# Reshaping a nanobody against a PadR family regulator

The target is a PadR family transcriptional regulator from an Acidobacteriota bacterium; the sequence used may cover only one domain. The site is a helical surface that mixes charged and nonpolar side chains.

Target sequence: MRTRAFLNSELLPGTLEMLILKTLNRGPAHGYAIARHLERTSKEVLRIGESSLYPALQRLLLNGFVRAEWGESELKRRVRIYRISPLGRKHLEQQAESFARLIDAIALVMEES

Starting nanobody (VHH): QVQLVESGGGLVQPGGSLRLSCAASGFTSGLPSHGWFRQDPGKEREFVAALSGLFGTTAYADSVKGRFTISRDNAKNTLYLQMNNPKPEDTAVYYCARSYKVSPSSDPSDMDYWGQGTQVTVSS

Here is the predicted structure of the unmutated complex.
Amino acid sequence: MRTRAFLNSELLPGTLEMLILKTLNRGPAHGYAIARHLERTSKEVLRIGESSLYPALQRLLLNGFVRAEWGESELKRRVRIYRISPLGRKHLEQQAESFARLIDAIALVMEES
Amino acid sequence: QVQLVESGGGLVQPGGSLRLSCAASGFTSGLPSHGWFRQDPGKEREFVAALSGLFGTTAYADSVKGRFTISRDNAKNTLYLQMNNPKPEDTAVYYCARSYKVSPSSDPSDMDYWGQGTQVTVSS
Repeated sequence: MRTRAFLNSELLPGTLEMLILKTLNRGPAHGYAIARHLERTSKEVLRIGESSLYPALQRLLLNGFVRAEWGESELKRRVRIYRISPLGRKHLEQQAESFARLIDAIALVMEES
Repeated sequence: QVQLVESGGGLVQPGGSLRLSCAASGFTSGLPSHGWFRQDPGKEREFVAALSGLFGTTAYADSVKGRFTISRDNAKNTLYLQMNNPKPEDTAVYYCARSYKVSPSSDPSDMDYWGQGTQVTVSS
């Protein structure tokens, strides 16, 4: 049996938001493009569905970490284009620092004999 | 356990080149920033260069801009400092450092880990 992809419910809290912010730091994107980028760069280990993606985008909007404007997709459809804000970039830095500390701490616990 | 080990120090002629390496082991994430600092006896540690793991951006002290280049080989988990056109005032013990901050930092107090240092001597 091949390994199943991880769903958002299996991630640490706040991880999806951090990944979205990292993706948007590359440039503005609509929701499907964000999800596809995360799936491709994770080698399909992550599976990001609409039921997880759009609530996370809404939380980022409400907190001022991203902005949204109407634009067009590659298929000429009207879509919301998201972009990271300056406050969002600062939040990404804080989240990445905390994540790095947590991963090292977990490794120390798991390696303790 | 996290460990930083410098190598590649030694004697170099003014105008030559030298490449320092910092092998990192025992840490899980590549997001944190790394840097090079240097210290003369009896003086405080001085910032040389830094590289963000998360962003890939760099920062340099004015005294080394255009002469030194920081880089990283992610496959080998190794940080480098390429020292071109060294001057006698570049003589110092060079330290590799790691900070959980993900932006490049020139502040030694931001560093969470330090190597033991490698001596670079630029002959006069």

Numbering runs sequentially along each chain and follows no antibody scheme. Every structure and outcome here is a computed prediction, and none comes from an assay. Each variant is built on, and compared with, the best design so far, called the baseline.

## F55D/P104T

Binder Phe55, in CDR2, rests against target Arg89, Leu92 and Glu93, while binder Pro104, in CDR3, has no steady contact. The variant scores above the starting design, and both swaps enter the baseline.

Asp55 forms a salt bridge with target Arg89, and binder Leu54 gains a backbone hydrogen bond to target Lys22 and packing on Leu92. Two links disappear: binder Arg98 to target Asp104, and binder Ser103 to target Glu93. The new charge pair plausibly helps, though the swaps are not tested separately.

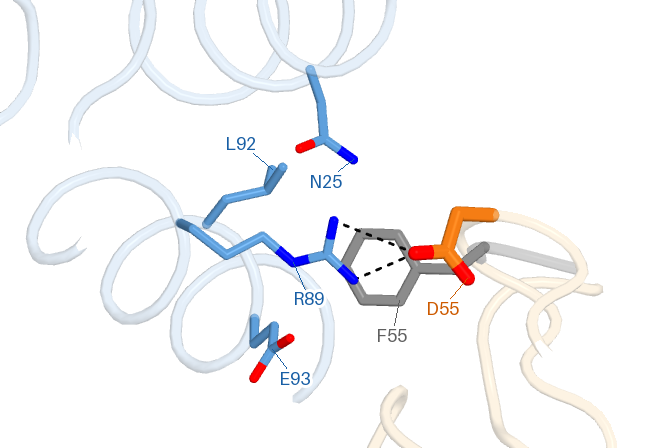
F55D, with the old side chain gray, the new one orange, and target Asn25, Arg89, Leu92 and Glu93 blue. Throughout, dashed lines are the polar contacts of just the one model drawn; a bond that most other predictions lack is treated as absent in the text.

## L54F/D112N

Binder Leu54 lies against target Lys22 and Leu92, and Asp112 in CDR3 pairs with target Arg101. This combination is predicted to be damaging.

Phe54 keeps the leucine's contacts and adds target Ala96, and binder Arg98 regains its salt bridge, but Asn112 only grazes Arg101. Losing that charge pair may outweigh the gains, or the ring may fit less well.

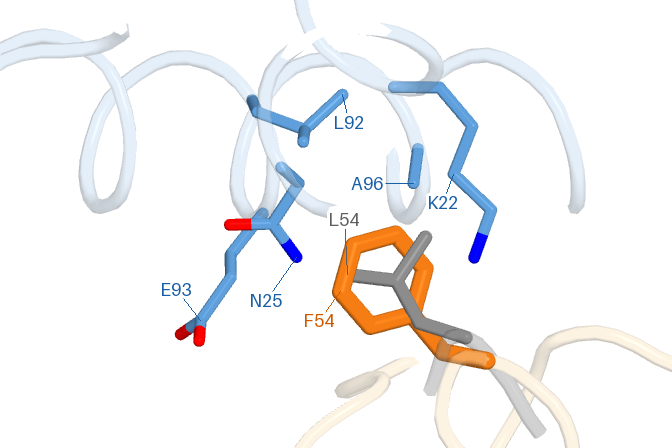
L54F beside target Lys22, Leu92 and Ala96.

## L31R

In CDR1, Leu31 touches target Ala96. With arginine here, the design scores far below the baseline.

Arg31 finds no steady partner, and nearby contacts shift. Binder Thr28 trades target Ile103 for Ala107, and binder Ser29 gains hydrogen bonds to target Asp104, while the binder loses its Pro32 packing and Leu54 backbone bond. A long, charged side chain probably suits this nonpolar spot poorly.

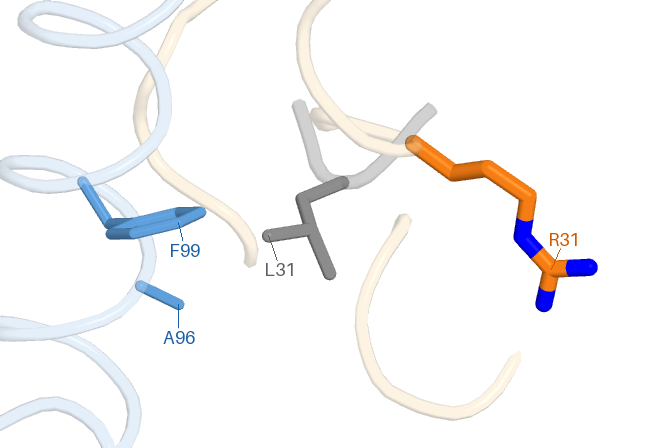
L31R near target Ala96 and Phe99.

## K101R

Binder Lys101, in CDR3, only brushes target Glu97. The swap to arginine is predicted to be severely damaging.

The new side chain keeps the positive charge and packs against Glu97, so the contacts do not explain the drop.

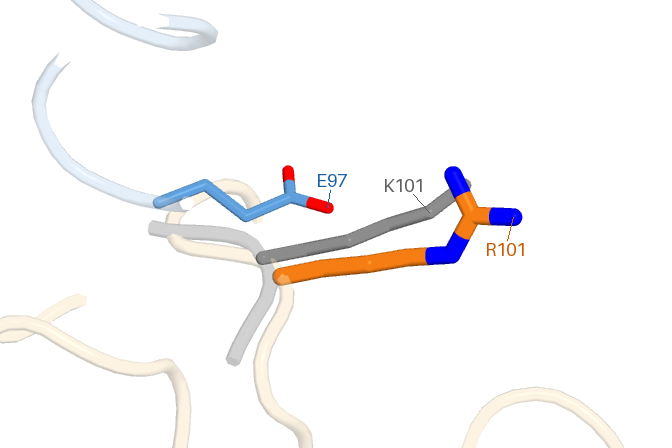
Binder K101R next to target Glu97.

## T28S/D55F

Thr28 in CDR1 leans on target Ile103 and hydrogen-bonds through its backbone to target Asp104; binder Asp55 pairs with target Arg89. The variant scores far below the baseline.

No reliable binding pose emerges. Serine lacks threonine's methyl group and phenylalanine cannot form a salt bridge, so two separate contacts may suffer at once.

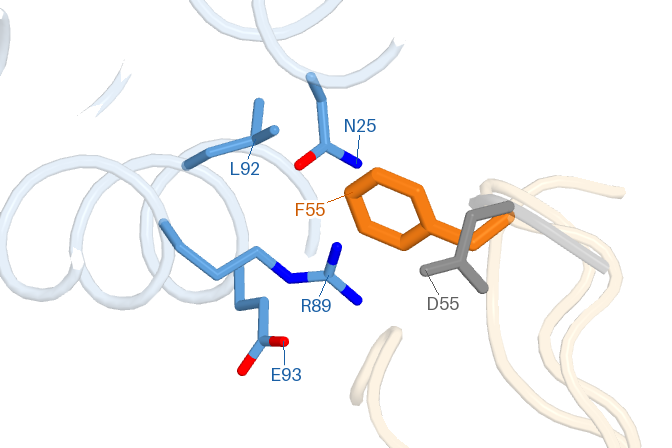
D55F laid onto the earlier design's pose, with target Arg89, Leu92 and Glu93.

## D55F/K101R

This variant replaces binder Asp55, the partner of target Arg89, and binder Lys101, which skims target Glu97. Together the swaps are predicted to be highly damaging.

The nanobody cannot be placed with confidence. K101R alone already costs a great deal, so the share due to D55F is unknown.

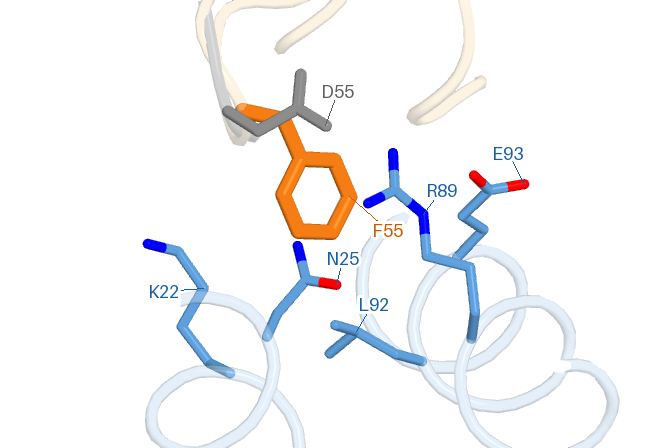
D55F superimposed on the earlier design's pose, among target Lys22, Arg89, Leu92 and Glu93.

## S29I/L31T

Within CDR1, Ser29 contacts target Ala100 and Ile103, and Leu31 contacts target Ala96. The pair of swaps scores far below the baseline.

The modelled pose is too uncertain to read. Both new residues branch close to the backbone, which might distort the loop.

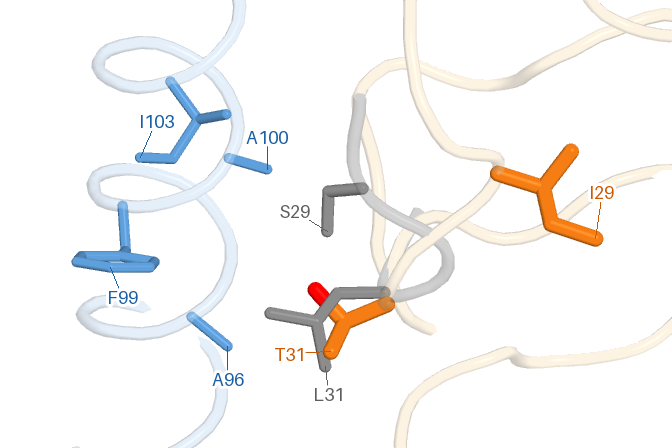
S29I and L31T with target Ala96, Phe99, Ala100 and Ile103.

## P32G

Pro32, also in CDR1, sits against target Ala100. Glycine is predicted to be advantageous and is carried forward.

Gly32 has no steady contact of its own. In the new baseline, binder Leu31 packs against target Ala100, binder Thr28 has a second hydrogen bond to target Asp104, and binder Ser103 again bonds to target Glu93. Removing the rigid proline may let the loop settle more comfortably.

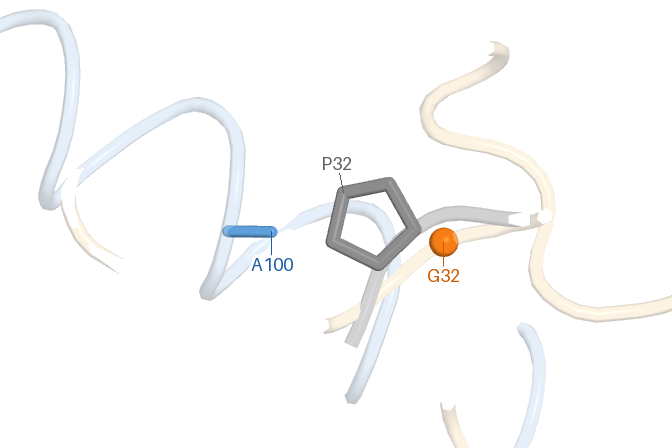
P32G opposite target Ala100.

## L31V/L54F

Binder Leu31 now covers target Ala100, while binder Leu54 meets target Lys22 and Leu92. The variant scores below the baseline.

The shorter Val31 hardly reaches target Ala96 and Ala100. Phe54 adds contact with Ala96 but loses the backbone bond to Lys22. Either loss could account for the decline.

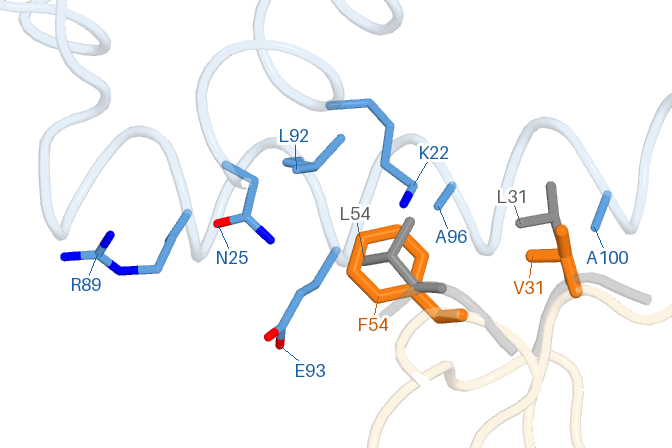
L31V and L54F facing target Lys22, Leu92, Ala96 and Ala100.

## L54Y

Here only binder Leu54 changes, with its packing on target Lys22 and Leu92. Tyrosine is predicted to be damaging.

Tyr54 retains the backbone bond and touches target Leu92, Glu93 and Ala96, but no longer packs against Lys22. Alongside the phenylalanine variants, this suggests that leucine's shape fits better than an aromatic ring.

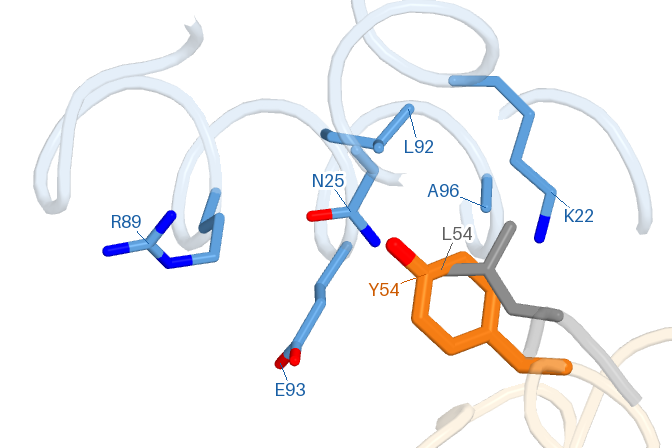
L54Y amid target Lys22, Leu92, Glu93 and Ala96.

## T28G/S103Y

Binder Thr28 engages target Ile103 and Asp104, and Ser103 in CDR3 hydrogen-bonds to target Glu93. This design scores below the baseline.

Gly28 keeps only the backbone bond, Tyr103 makes no lasting contact, and the salt bridge from binder Asp112 to target Arg101 is lost. These losses probably add up, though neither swap can be singled out.

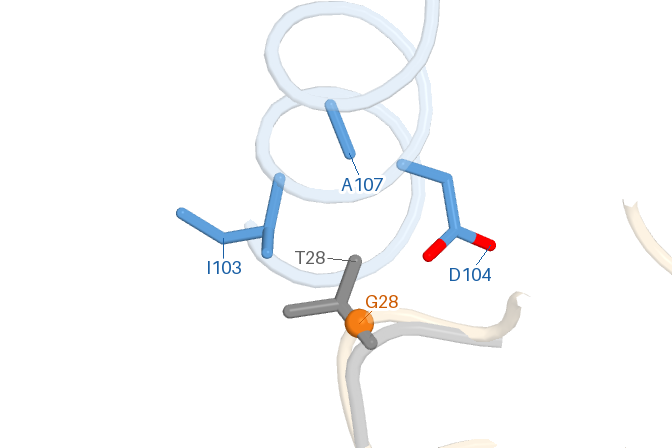
T28G alongside target Ile103, Asp104 and Ala107.

## S29Y/D112Y

Binder Ser29 now lightly touches target Ala100, Ile103 and Asp104, and binder Asp112 pairs with target Arg101. Two tyrosines are predicted to be very damaging.

There is no dependable pose. The charge pair can no longer form, and a bulky ring at position 29 may crowd the helix.

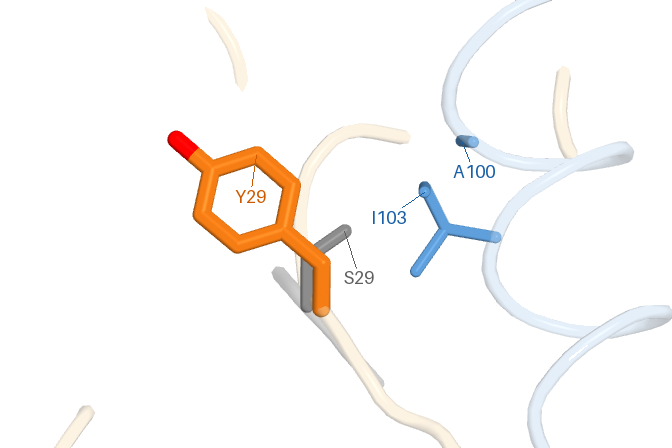
S29Y close to target Ala100 and Ile103.

## Y100V/S103D

Binder Tyr100, in CDR3, spreads across target Glu97, Ala100, Arg101 and Asp104, hydrogen-bonding to the last. Binder Ser103 bonds to target Glu93. The variant scores far below the baseline.

Its placement is uncertain. Valine offers neither the ring nor the hydroxyl, and the new aspartate may be repelled by Glu93.

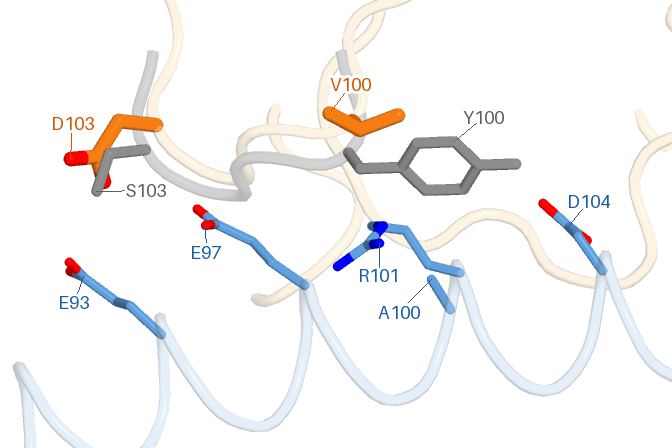
Y100V and S103D with target Glu93, Glu97, Ala100, Arg101 and Asp104.

## S29A/Y100E

These swaps replace binder Ser29 and Tyr100, both near target Ala100 and Asp104. They are predicted to be strongly damaging.

Again no convincing pose appears. Glutamate would bring negative charge near target Glu97 and Asp104. Both variants lacking Tyr100 fare badly, which points to its importance, although each carries a second swap.

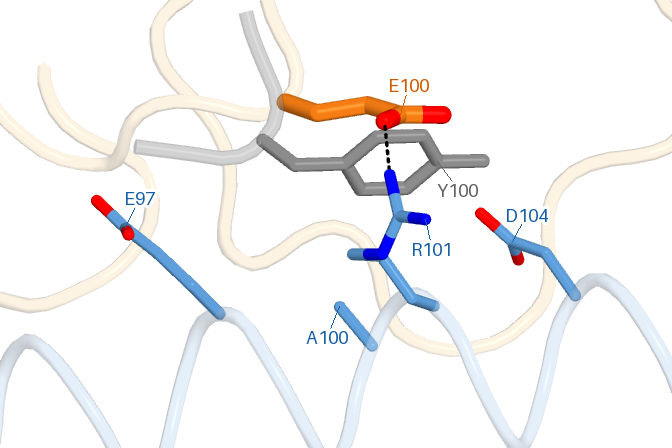
Y100E by target Glu97, Ala100, Arg101 and Asp104.

## K101Y

Binder Lys101 still makes only glancing contact with target Glu97. The tyrosine variant scores below the baseline.

Like arginine earlier, Tyr101 packs against Glu97. Closer contact here does not appear to help, and the reason for the preference for lysine is unclear.

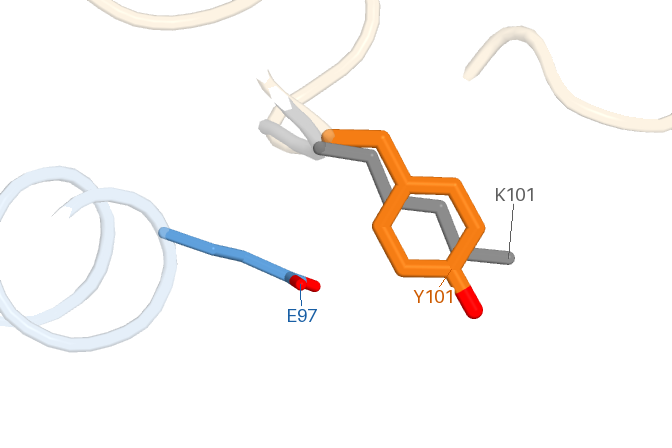
K101Y adjacent to target Glu97.

## V102Q/D112E

In CDR3, Val102 rests on target Glu93 and Ala96, and Asp112 pairs with target Arg101. The variant scores above the baseline, and both swaps are kept.

Gln102 and Glu112 preserve those contacts, and binder Leu54 gains packing on target Glu93. Glutamine may suit the polar surroundings, or the longer glutamate may reach Arg101 more easily; their effects cannot be separated.

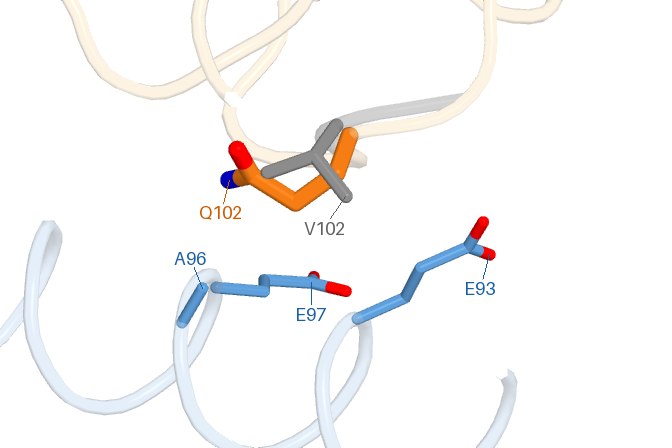
V102Q against target Glu93, Ala96 and Glu97.

## F27E/K101Y

Phe27 in CDR1 just reaches target Asp104, as binder Lys101 does target Glu97. Changing both is predicted to be severely damaging.

No trustworthy pose results. K101Y was less harmful on the previous baseline, hinting that F27E adds to the cost, perhaps because phenylalanine supports the loop's fold.

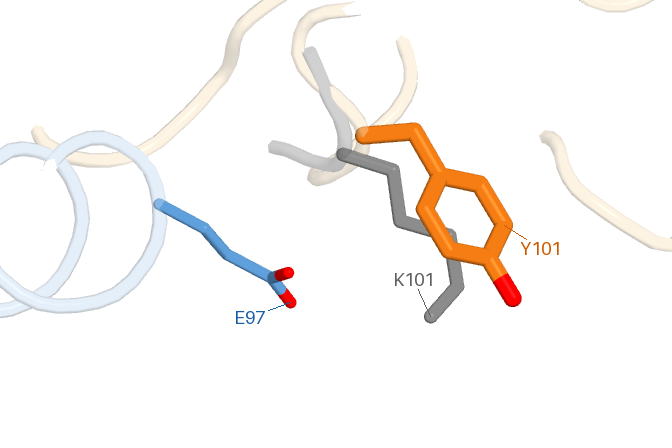
K101Y laid onto the earlier design's pose, beside target Glu97.

## The resulting design

The best design is P32G/F55D/V102Q/P104T/D112E. It scores far above the start and has a confidently predicted interface.

Final sequence: QVQLVESGGGLVQPGGSLRLSCAASGFTSGLGSHGWFRQDPGKEREFVAALSGLDGTTAYADSVKGRFTISRDNAKNTLYLQMNNPKPEDTAVYYCARSYKQSTSSDPSDMEYWGQGTQVTVSS

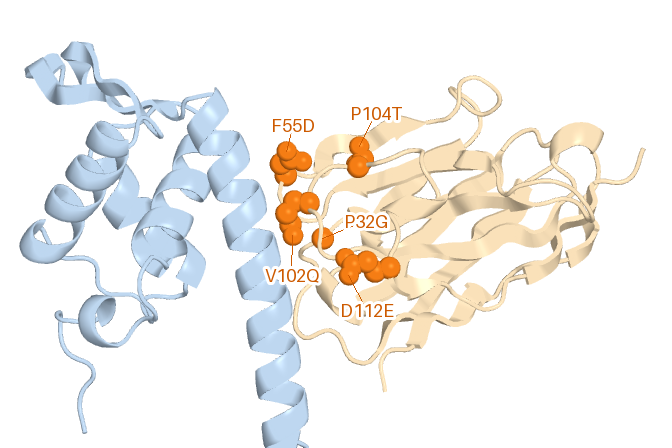
The whole final complex, with the target pale blue, the binder pale orange, and side chains that differ from the start as orange spheres.

## What this target wants from a binder

The predictions favor an interface shared among all three loops. In CDR1, Thr28 offers packing to target Ile103 and hydrogen bonds to target Asp104, while Leu31 supplies a nonpolar side chain long enough to reach target Ala100. Glycine is preferred to proline at binder position 32. In CDR2, the aliphatic Leu54 spans target Lys22, Leu92, Glu93 and Ala96. Aspartate appears preferable to phenylalanine at position 55, although its salt bridge is not among the final design's main contacts.

In CDR3, the favored design uses the ring and hydroxyl of Tyr100 against target Ala100, Arg101 and Asp104, Gln102 against target Glu93 and Ala96, and an acid at position 112 to pair with target Arg101.

Single swaps argue against arginine at binder position 31, tyrosine at 54, and arginine or tyrosine at 101. Less directly, paired swaps argue against trimming Thr28 or Leu31, enlarging Ser29, placing phenylalanine at 54, replacing Phe27 or Tyr100, and removing the charge at 112.